# Substitutions in a minibinder against polyketide cyclase

The starting design is a helical minibinder of 93 residues that rests mainly its first, second and fourth helices against strands and loops of its target, polyketide cyclase.

Target sequence: MANILHRVGIKTSPESVYRALSTREGLAAWWTTKTRGESAVGGRLKFRFCDTGGAEIGGFDMKVLDLTPARKVLWQVVDGPEEWIGTSISFELKQEGDYTVVLFKHMGWKEPVEFMYHCSTKWAVFLLSLKSLLETGHGSPSPHDVKIDNWN

Starting binder sequence: SDDDLDAYEDMTPEEVERSYRYSKRIFRDFLRKNPGAKSYRELYRAMSDREKQAAWSFKKLYRYRYRKGFPRSEDEAEDRRLERTAEEILANR

Predicted complex (target, then binder):
Amino acid sequence: MANILHRVGIKTSPESVYRALSTREGLAAWWTTKTRGESAVGGRLKFRFCDTGGAEIGGFDMKVLDLTPARKVLWQVVDGPEEWIGTSISFELKQEGDYTVVLFKHMGWKEPVEFMYHCSTKWAVFLLSLKSLLETGHGSPSPHDVKIDNWN
Amino acid sequence: SDDDLDAYEDMTPEEVERSYRYSKRIFRDFLRKNPGAKSYRELYRAMSDREKQAAWSFKKLYRYRYRKGFPRSEDEAEDRRLERTAEEILANR
């Protein structure tokens, strides 16, 4: 079993980071413009990813397990790529000086397959999108995200 | 257990149809390259990541189009068979 782990520091309040992670509007501004569903404990969030021509290329659905204001967001993947189903995604926030530090985890991968390497880099890209959104007002959600390799 | 209907509510009809045609073409082309009596698990293992995502999206979009009353395709029986095949492959992954 393997986990994807990242640390990013964002020069904003923990409340602002939490709002960007816990609302559909926030998620749509840094991760994917095609964000639907309900960001509430027990709710289901639905994410779809499109190419620049507007054609869907993939997606996944999350069950929201924990929303602790300014401290934690936790999801479980319930639909999407086989490797993602049953894994968990968490964002834990702590303030360190002028930074809110986001400790990111995508936990419970059965094994470290090449798709996991790709997803680790994409998570880093999207976490930098989150940082840019909150520090400058401009994120880079799908379909405007940085493409990292021949898989996207 | 929520349906996937709200997942596509922000897509225009044109985006839905483009997504449907794209995912259907990729999945159908895969099946045409892999004819015969392969098990659903064997078919899943033969799929590229792009083809797996296309099967997943095609199944979702077929259901959305049906429930929202989109125009039937020229060969609706084929589309229904393709959707059932995608569902079986994904259920056996």
């Amino acid at each position: 079993m393997a986990n994807i782990l990242h640390r990013v520091g964002i020069k904003t309040s923990p409340e602002s980071v939490y709002r960007a992670l816990s609302t559909r509007e926030g998620l749509a501004a840094w991760w994917t413009t095609k964000t639907r569903g309900e960001s509430a404990v027990g709710g289901r969030l639905k994410f779809r990813f499109c190419d620049t021509g507007g054609a869907e290329i993939g997606g996944f659905d999350m069950k929201v397990l924990d929303l602790t204001p300014a401290r934690k967001v936790l999801w479980q993947v319930v639909d999407g790529p086989e490797e993602w189903i049953g894994t968990s995604i968490s964002f834990e926030l702590k303030q360190e000086g002028d930074y809110t530090v986001v400790l990111f985890k995508h936990m419970g991968w059965k094994e470290p397959v090449e798709f996991m390497y790709h997803c680790s880099t994409k998570w880093a890209v999207f976490l930098l999108s989150l940082k840019s959104l909150l520090e400058t007002g401009h994120g880079s959600p799908s379909p405007h995200d940085v493409k990292i390799d021949n898989w996207n | 257990s929520d349906d996937d209907l709200d997942a596509y509510e922000d897509m225009t009809p044109e985006e839905v149809e483009r997504s449907y045609r794209y995912s259907k073409r990729i999945f159908r082309d895969f099946l045409r390259k892999n004819p015969g009596a392969k098990s659903y698990r064997e078919l899943y293992r033969a799929m590229s990541d792009r083809e797996k995502q296309a099967a997943w999206s095609f199944k979702k979009l077929y259901r959305y189009r049906y429930r929202k009353g989109f125009p039937r395709s020229e060969d609706e029986a084929e589309d229904r068979r393709l959707e059932r095949t995608a569902e079986e492959i994904l259920a056996n992954r």

Helix 1 lies by the target's basic K46 and R48, helix 2 follows target residues A55 to I57, and helix 4 covers a glycine-rich surface beside target D79. All structures and outcomes here come from a computational model, not from measurement, and real binding may differ. Each mutant carries one binder substitution and is compared with the incumbent, the best design so far.

## W to M at position 56

Binder W56, in helix 4, lies against target R48, G59, F60, D79 and G80 and hydrogen-bonds to D79. What happens with methionine here?

Prediction: The calculation strongly disfavors the mutant, and W56 stays. No reliable bound arrangement emerges. Methionine probably cannot replace a broad ring lying over exposed glycine backbone, and it has no side-chain donor for D79.

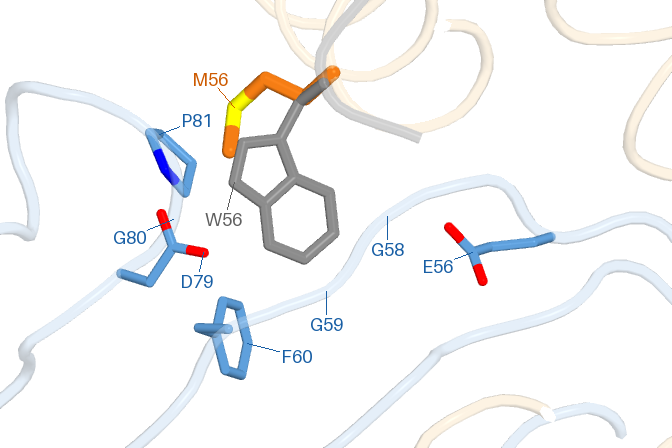
W to M at position 56, with the old side chain gray, the new one orange and target residues, including G59, F60 and D79, blue. Throughout, dashed lines are the polar contacts of just the one model drawn; some don't hold up in repeat predictions, and the text doesn't count them.

## R to Q at position 50

Binder R50, also in helix 4, has no consistent partner on the target. How does neutral glutamine compare?

Prediction: Predicted affinity holds about level, and the incumbent stands. Glutamine finds no partner either. Elsewhere, binder R93 gains a salt bridge to target E82, while it and binder Y44 each lose a hydrogen bond.

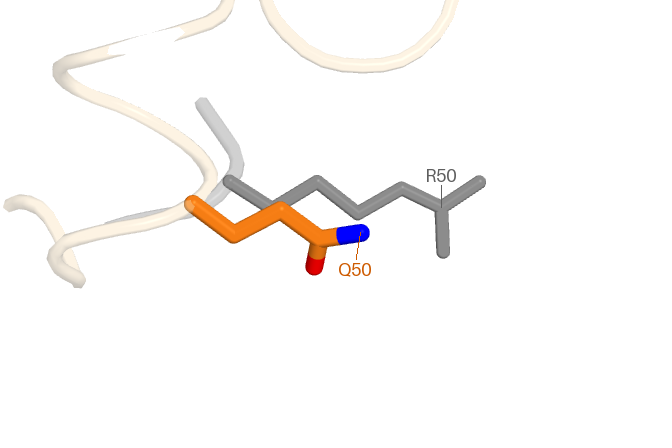
R to Q at position 50, with no target residue near enough to show.

## A to E at position 7

Binder A7, in helix 1, rests against target K46. What does a longer, acidic side chain do?

Prediction: Predicted affinity falls sharply, so alanine remains. Glutamate forms a salt bridge with target R48 and a backbone hydrogen bond to R36, but it approaches the target's acidic E56, and binder D6 loses hold of K46. Repulsion and that disruption may outweigh the new bonds.

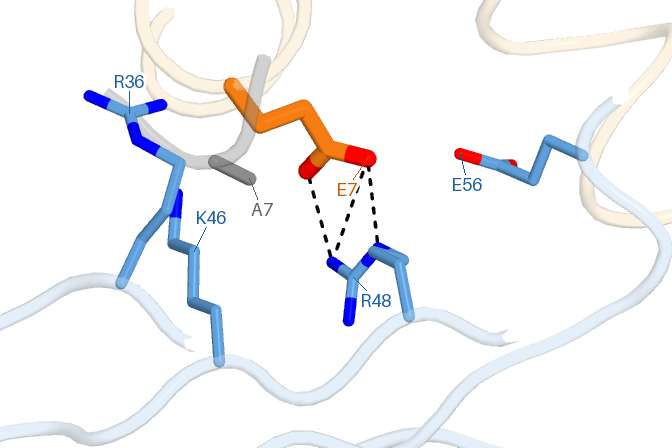
A to E at position 7, with target R36, K46, R48 and E56.

## M to L at position 11

Binder M11, in the loop after helix 1, only grazes target K34 and G54. How does branched leucine fare?

Prediction: The calculation has no real preference, and methionine stays for now. Leucine settles against K34, apparently too small a gain to matter.

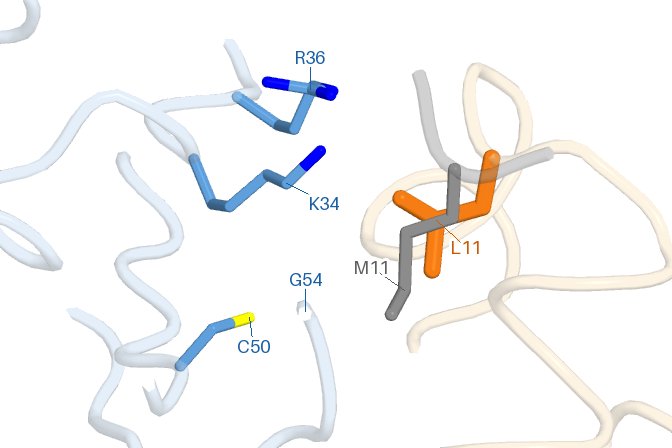
M to L at position 11, with target K34, R36, C50 and G54.

## E to P at position 9

Binder E9, in helix 1, makes slight contact with target R36. What follows from proline?

Prediction: The mutant is heavily disfavored by the calculation and is dropped. The model cannot place it on the target with confidence. So slight a contact hardly explains this; proline, lacking a backbone NH, may distort the helix.

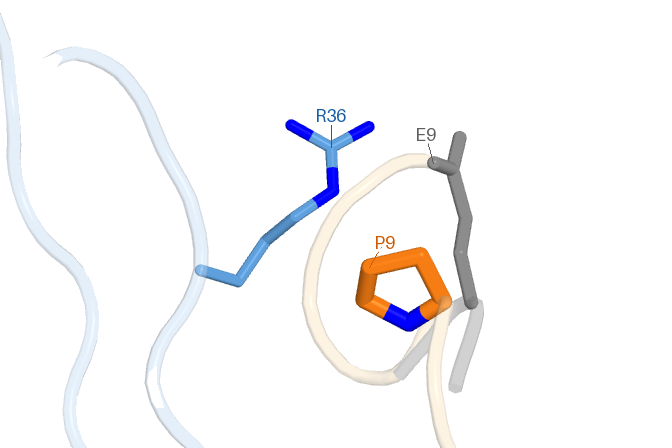
E to P at position 9, beside target R36.

## D to E at position 6

Binder D6, in helix 1, leans on target K46 and forms a salt bridge with it. What if the acid is one carbon longer?

Prediction: Predicted affinity rises, and this mutant becomes the incumbent. Glutamate keeps the salt bridge without the close packing. Binder K52 gains a salt bridge to target E83, while binder D3 loses its backbone hydrogen bond to K46. The longer reach may let the binder settle more comfortably.

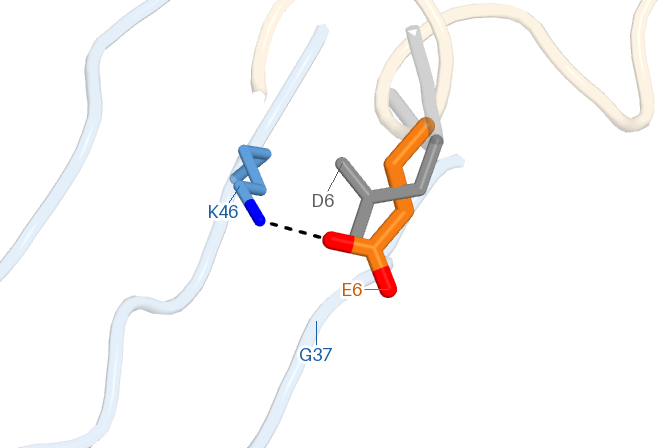
D to E at position 6, with target G37 and K46.

## D to W at position 10

The binder's loop residue D10 sits against target R36 in a salt bridge. How does tryptophan compare?

Prediction: The calculation disfavors it, and aspartate is retained. Tryptophan still touches R36 but cannot pair with its charge. The cost may come from its bulk, or from losing the bridge with nothing in its place.

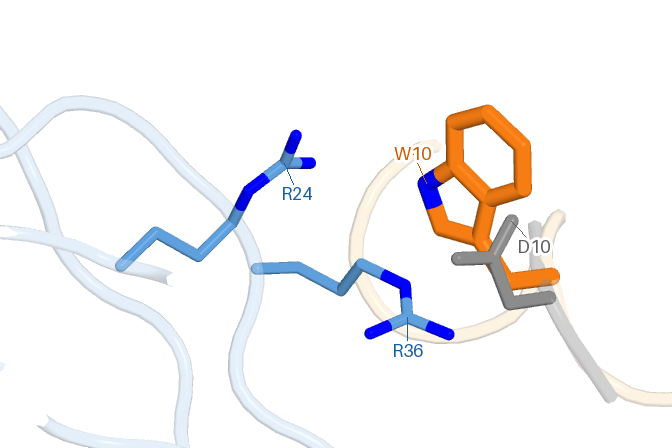
D to W at position 10, with target R24 and R36.

## R to V at position 18

Binder R18, in helix 2, contacts target G53 and A55 and hydrogen-bonds to the G53 backbone. What does a short valine change?

Prediction: Little changes in predicted affinity, so arginine stays. Valine keeps only the A55 contact, suggesting that the bond to G53 is dispensable.

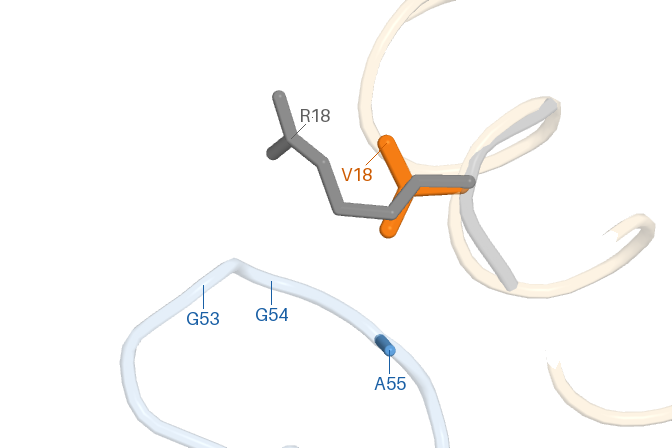
R to V at position 18, with target G53, G54 and A55.

## R to E at position 93

The binder's C-terminal R93 lies against target E82. What comes of reversing its charge?

Prediction: Predicted affinity falls, leaving the incumbent in place. Glutamate only brushes E82, and binder W56 loses contact with target F60. An acid is probably a poor neighbor for this acidic patch.

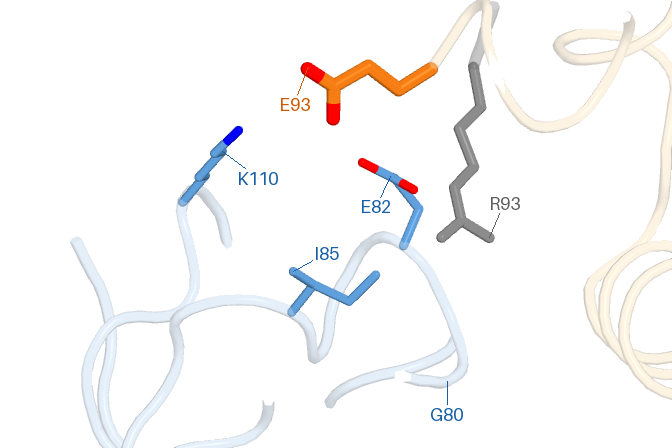
R to E at position 93, with target G80, E82, I85 and K110.

## Y to F at position 44

Binder Y44, in helix 3, touches target E82 and hydrogen-bonds to it. Does removing the hydroxyl matter?

Prediction: The mutant is neither favored nor disfavored by the calculation, and tyrosine remains. Phenylalanine preserves the ring contact, so the hydrogen bond seems to add little.

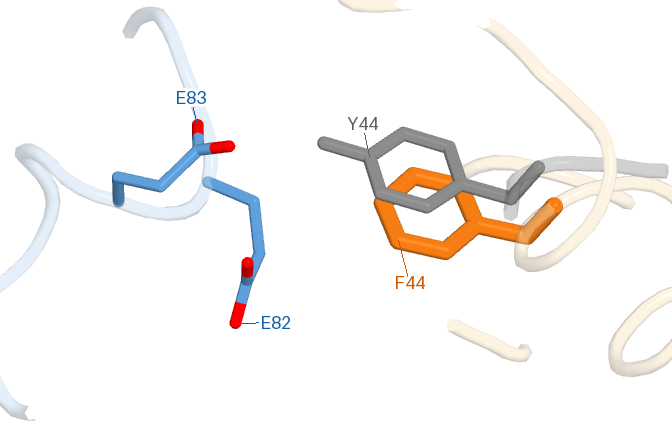
Y to F at position 44, with target E82 and E83.

## Y to R at position 22

Binder Y22, in helix 2, covers target A55 and I57. What happens when arginine replaces the ring?

Prediction: The calculation favors this mutant, which takes over as incumbent. Arginine keeps both contacts and adds a hydrogen bond to the backbone of target E56. Its long stem likely does the ring's packing while its tip supplies a donor, offsetting contacts lost at binder R18, S19 and R50.

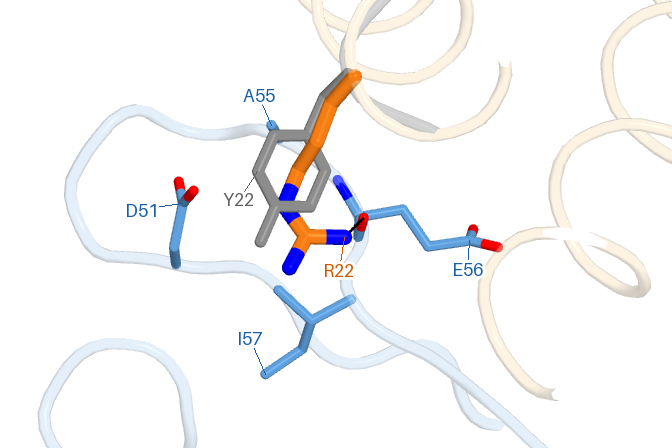
Y to R at position 22, with target D51, A55, E56 and I57.

## E to R at position 88

Binder E88, in helix 5, makes no lasting contact with the target. What does a positive charge do here?

Prediction: Predicted affinity is essentially unchanged, and the substitution is not kept. Arginine does not engage the target either, which likely explains the indifference.

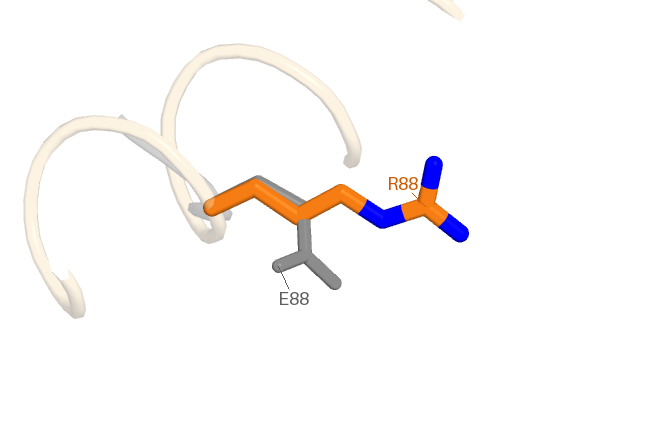
E to R at position 88, with no target residue close enough to appear.

## D to L at position 10

In the present incumbent, binder D10 touches target R36, and its backbone hydrogen-bonds to target K34. How does leucine fare?

Prediction: The two come out about even in the calculation, so aspartate stays. Leucine keeps both interactions and also rests on K34, while binder E6 picks up a salt bridge to R36. Leucine may be tolerated where tryptophan is not because it is smaller, or because D10 has no salt bridge to lose in this incumbent.

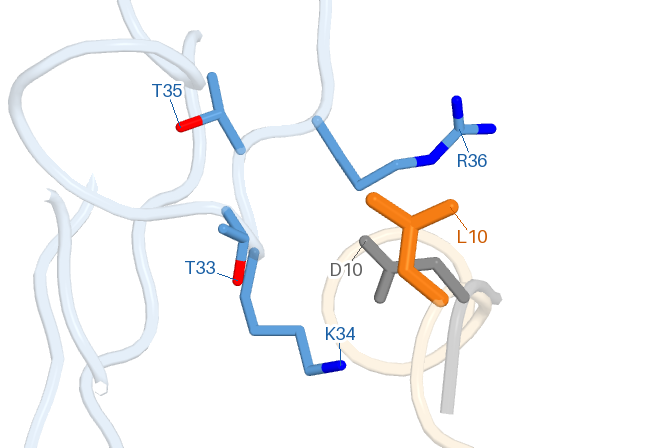
D to L at position 10, with target T33, K34, T35 and R36.

## L to Y at position 61

Binder L61, in helix 4, just reaches target E56. What is the effect of a larger side chain with a hydroxyl?

Prediction: There is a steep fall in predicted affinity, and leucine is retained. Tyrosine meets E56 and hydrogen-bonds to it, but binder D10, W56 and S57 lose interactions with target K34, F60 and E56, respectively. The ring may crowd an occupied part of the interface.

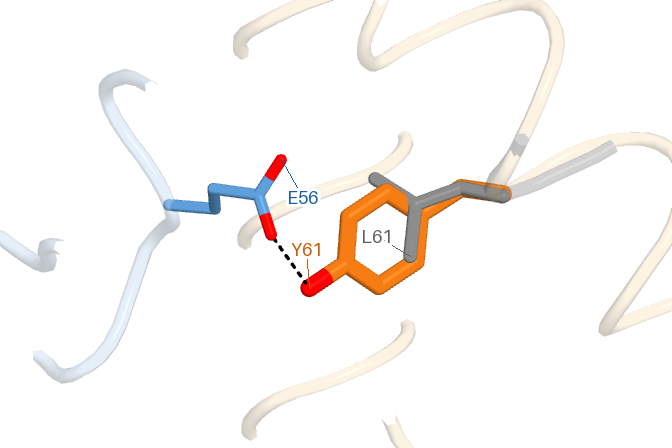
L to Y at position 61, beside target E56.

## M to Y at position 11

Binder M11 now lightly touches target K34, C50 and E56. What does tyrosine do in this loop?

Prediction: Predicted affinity rises, making this mutant the incumbent. Tyrosine fits against target K34, R48 and C50 and hydrogen-bonds to E56. Since leucine makes no difference here, the gain plausibly comes from the ring's reach and polar tip more than from hydrophobicity alone.

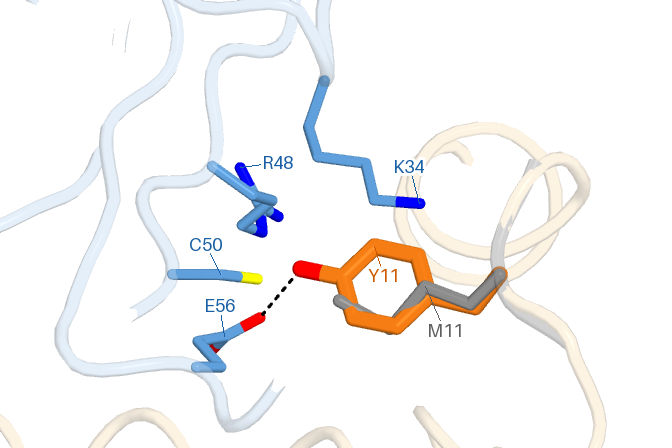
M to Y at position 11, with target K34, R48, C50 and E56.

## D to E at position 4

Binder D4, in helix 1, forms a salt bridge with target R48 near the target's acidic D61 and D79. What does lengthening it do?

Prediction: Computed affinity hardly moves, and the incumbent stands. Glutamate makes no persistent target contact, so lost attraction and relieved repulsion may cancel.

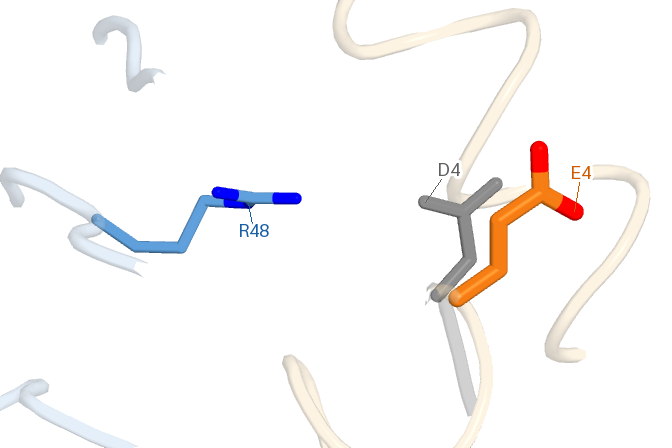
D to E at position 4, beside target R48.

## Y to N at position 8

Binder Y8, in helix 1, lies against target R48 and E56 and hydrogen-bonds to both. How does the smaller asparagine compare?

Prediction: It is strongly disfavored by the calculation, and tyrosine stays. Asparagine retains only a faint contact with E56 and is probably too short to span the pair. New contacts at binder D10, Y11 and Q53 do not make up for it.

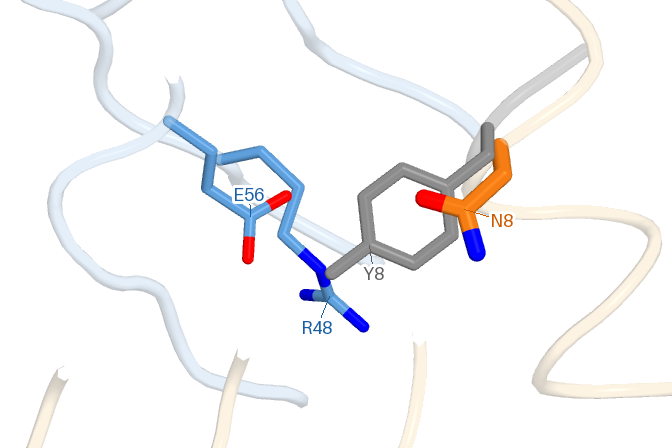
Y to N at position 8, with target R48 and E56.

## Y to F at position 44, with R22 and Y11 present

Binder Y44 still touches and hydrogen-bonds to target E82. What does phenylalanine do in this setting?

Prediction: Predicted affinity again stays about the same, and tyrosine is kept. The ring remains against E82, reinforcing the inference that the hydroxyl is optional.

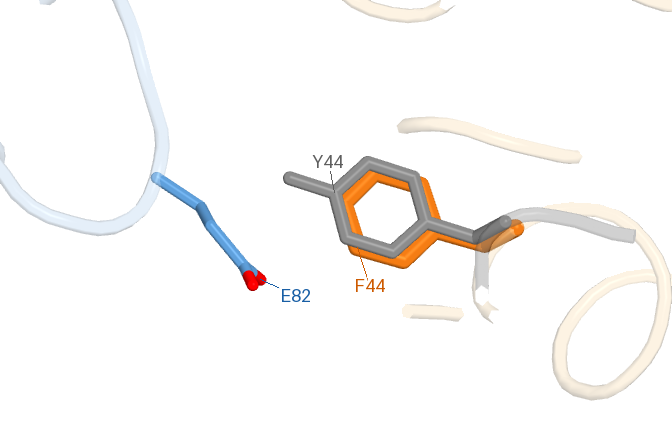
Y to F at position 44, beside target E82.

## What does this target want from a binder?

The best design carries D to E at position 6, Y to R at position 22 and M to Y at position 11. The calculation favors it by a wide margin over the start and models its interface with confidence.

Final binder sequence: SDDDLEAYEDYTPEEVERSYRRSKRIFRDFLRKNPGAKSYRELYRAMSDREKQAAWSFKKLYRYRYRKGFPRSEDEAEDRRLERTAEEILANR

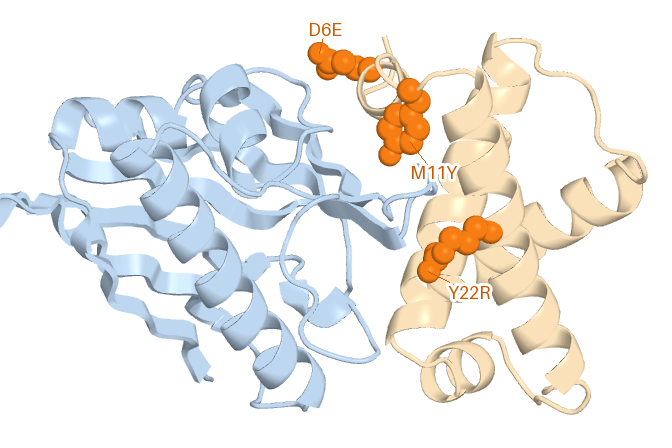
The final complex, with the target pale blue, the binder pale orange and the side chains that differ from the start as orange spheres.

The predictions favor an aromatic center: tryptophan at binder position 56 over target G59, F60, D79 and G80, and tyrosines at 8 and 11 engaging target R48 and E56. Around it, they favor glutamate at 6 for target K46, arginine at 22 to combine packing with a bond to the target backbone, and arginine over glutamate at 93 beside target E82. The substitutions tried at binder positions 4, 18, 44, 50 and 88 make little predicted difference.

The predictions argue against shrinking binder W56 or Y8, and against proline at 9 or tryptophan at 10. They also prefer alanine to glutamate at 7 and leucine to tyrosine at 61, where the larger residue gains a bond but appears to unsettle its neighbors. New polar contacts seem to help most when the surrounding central contacts survive.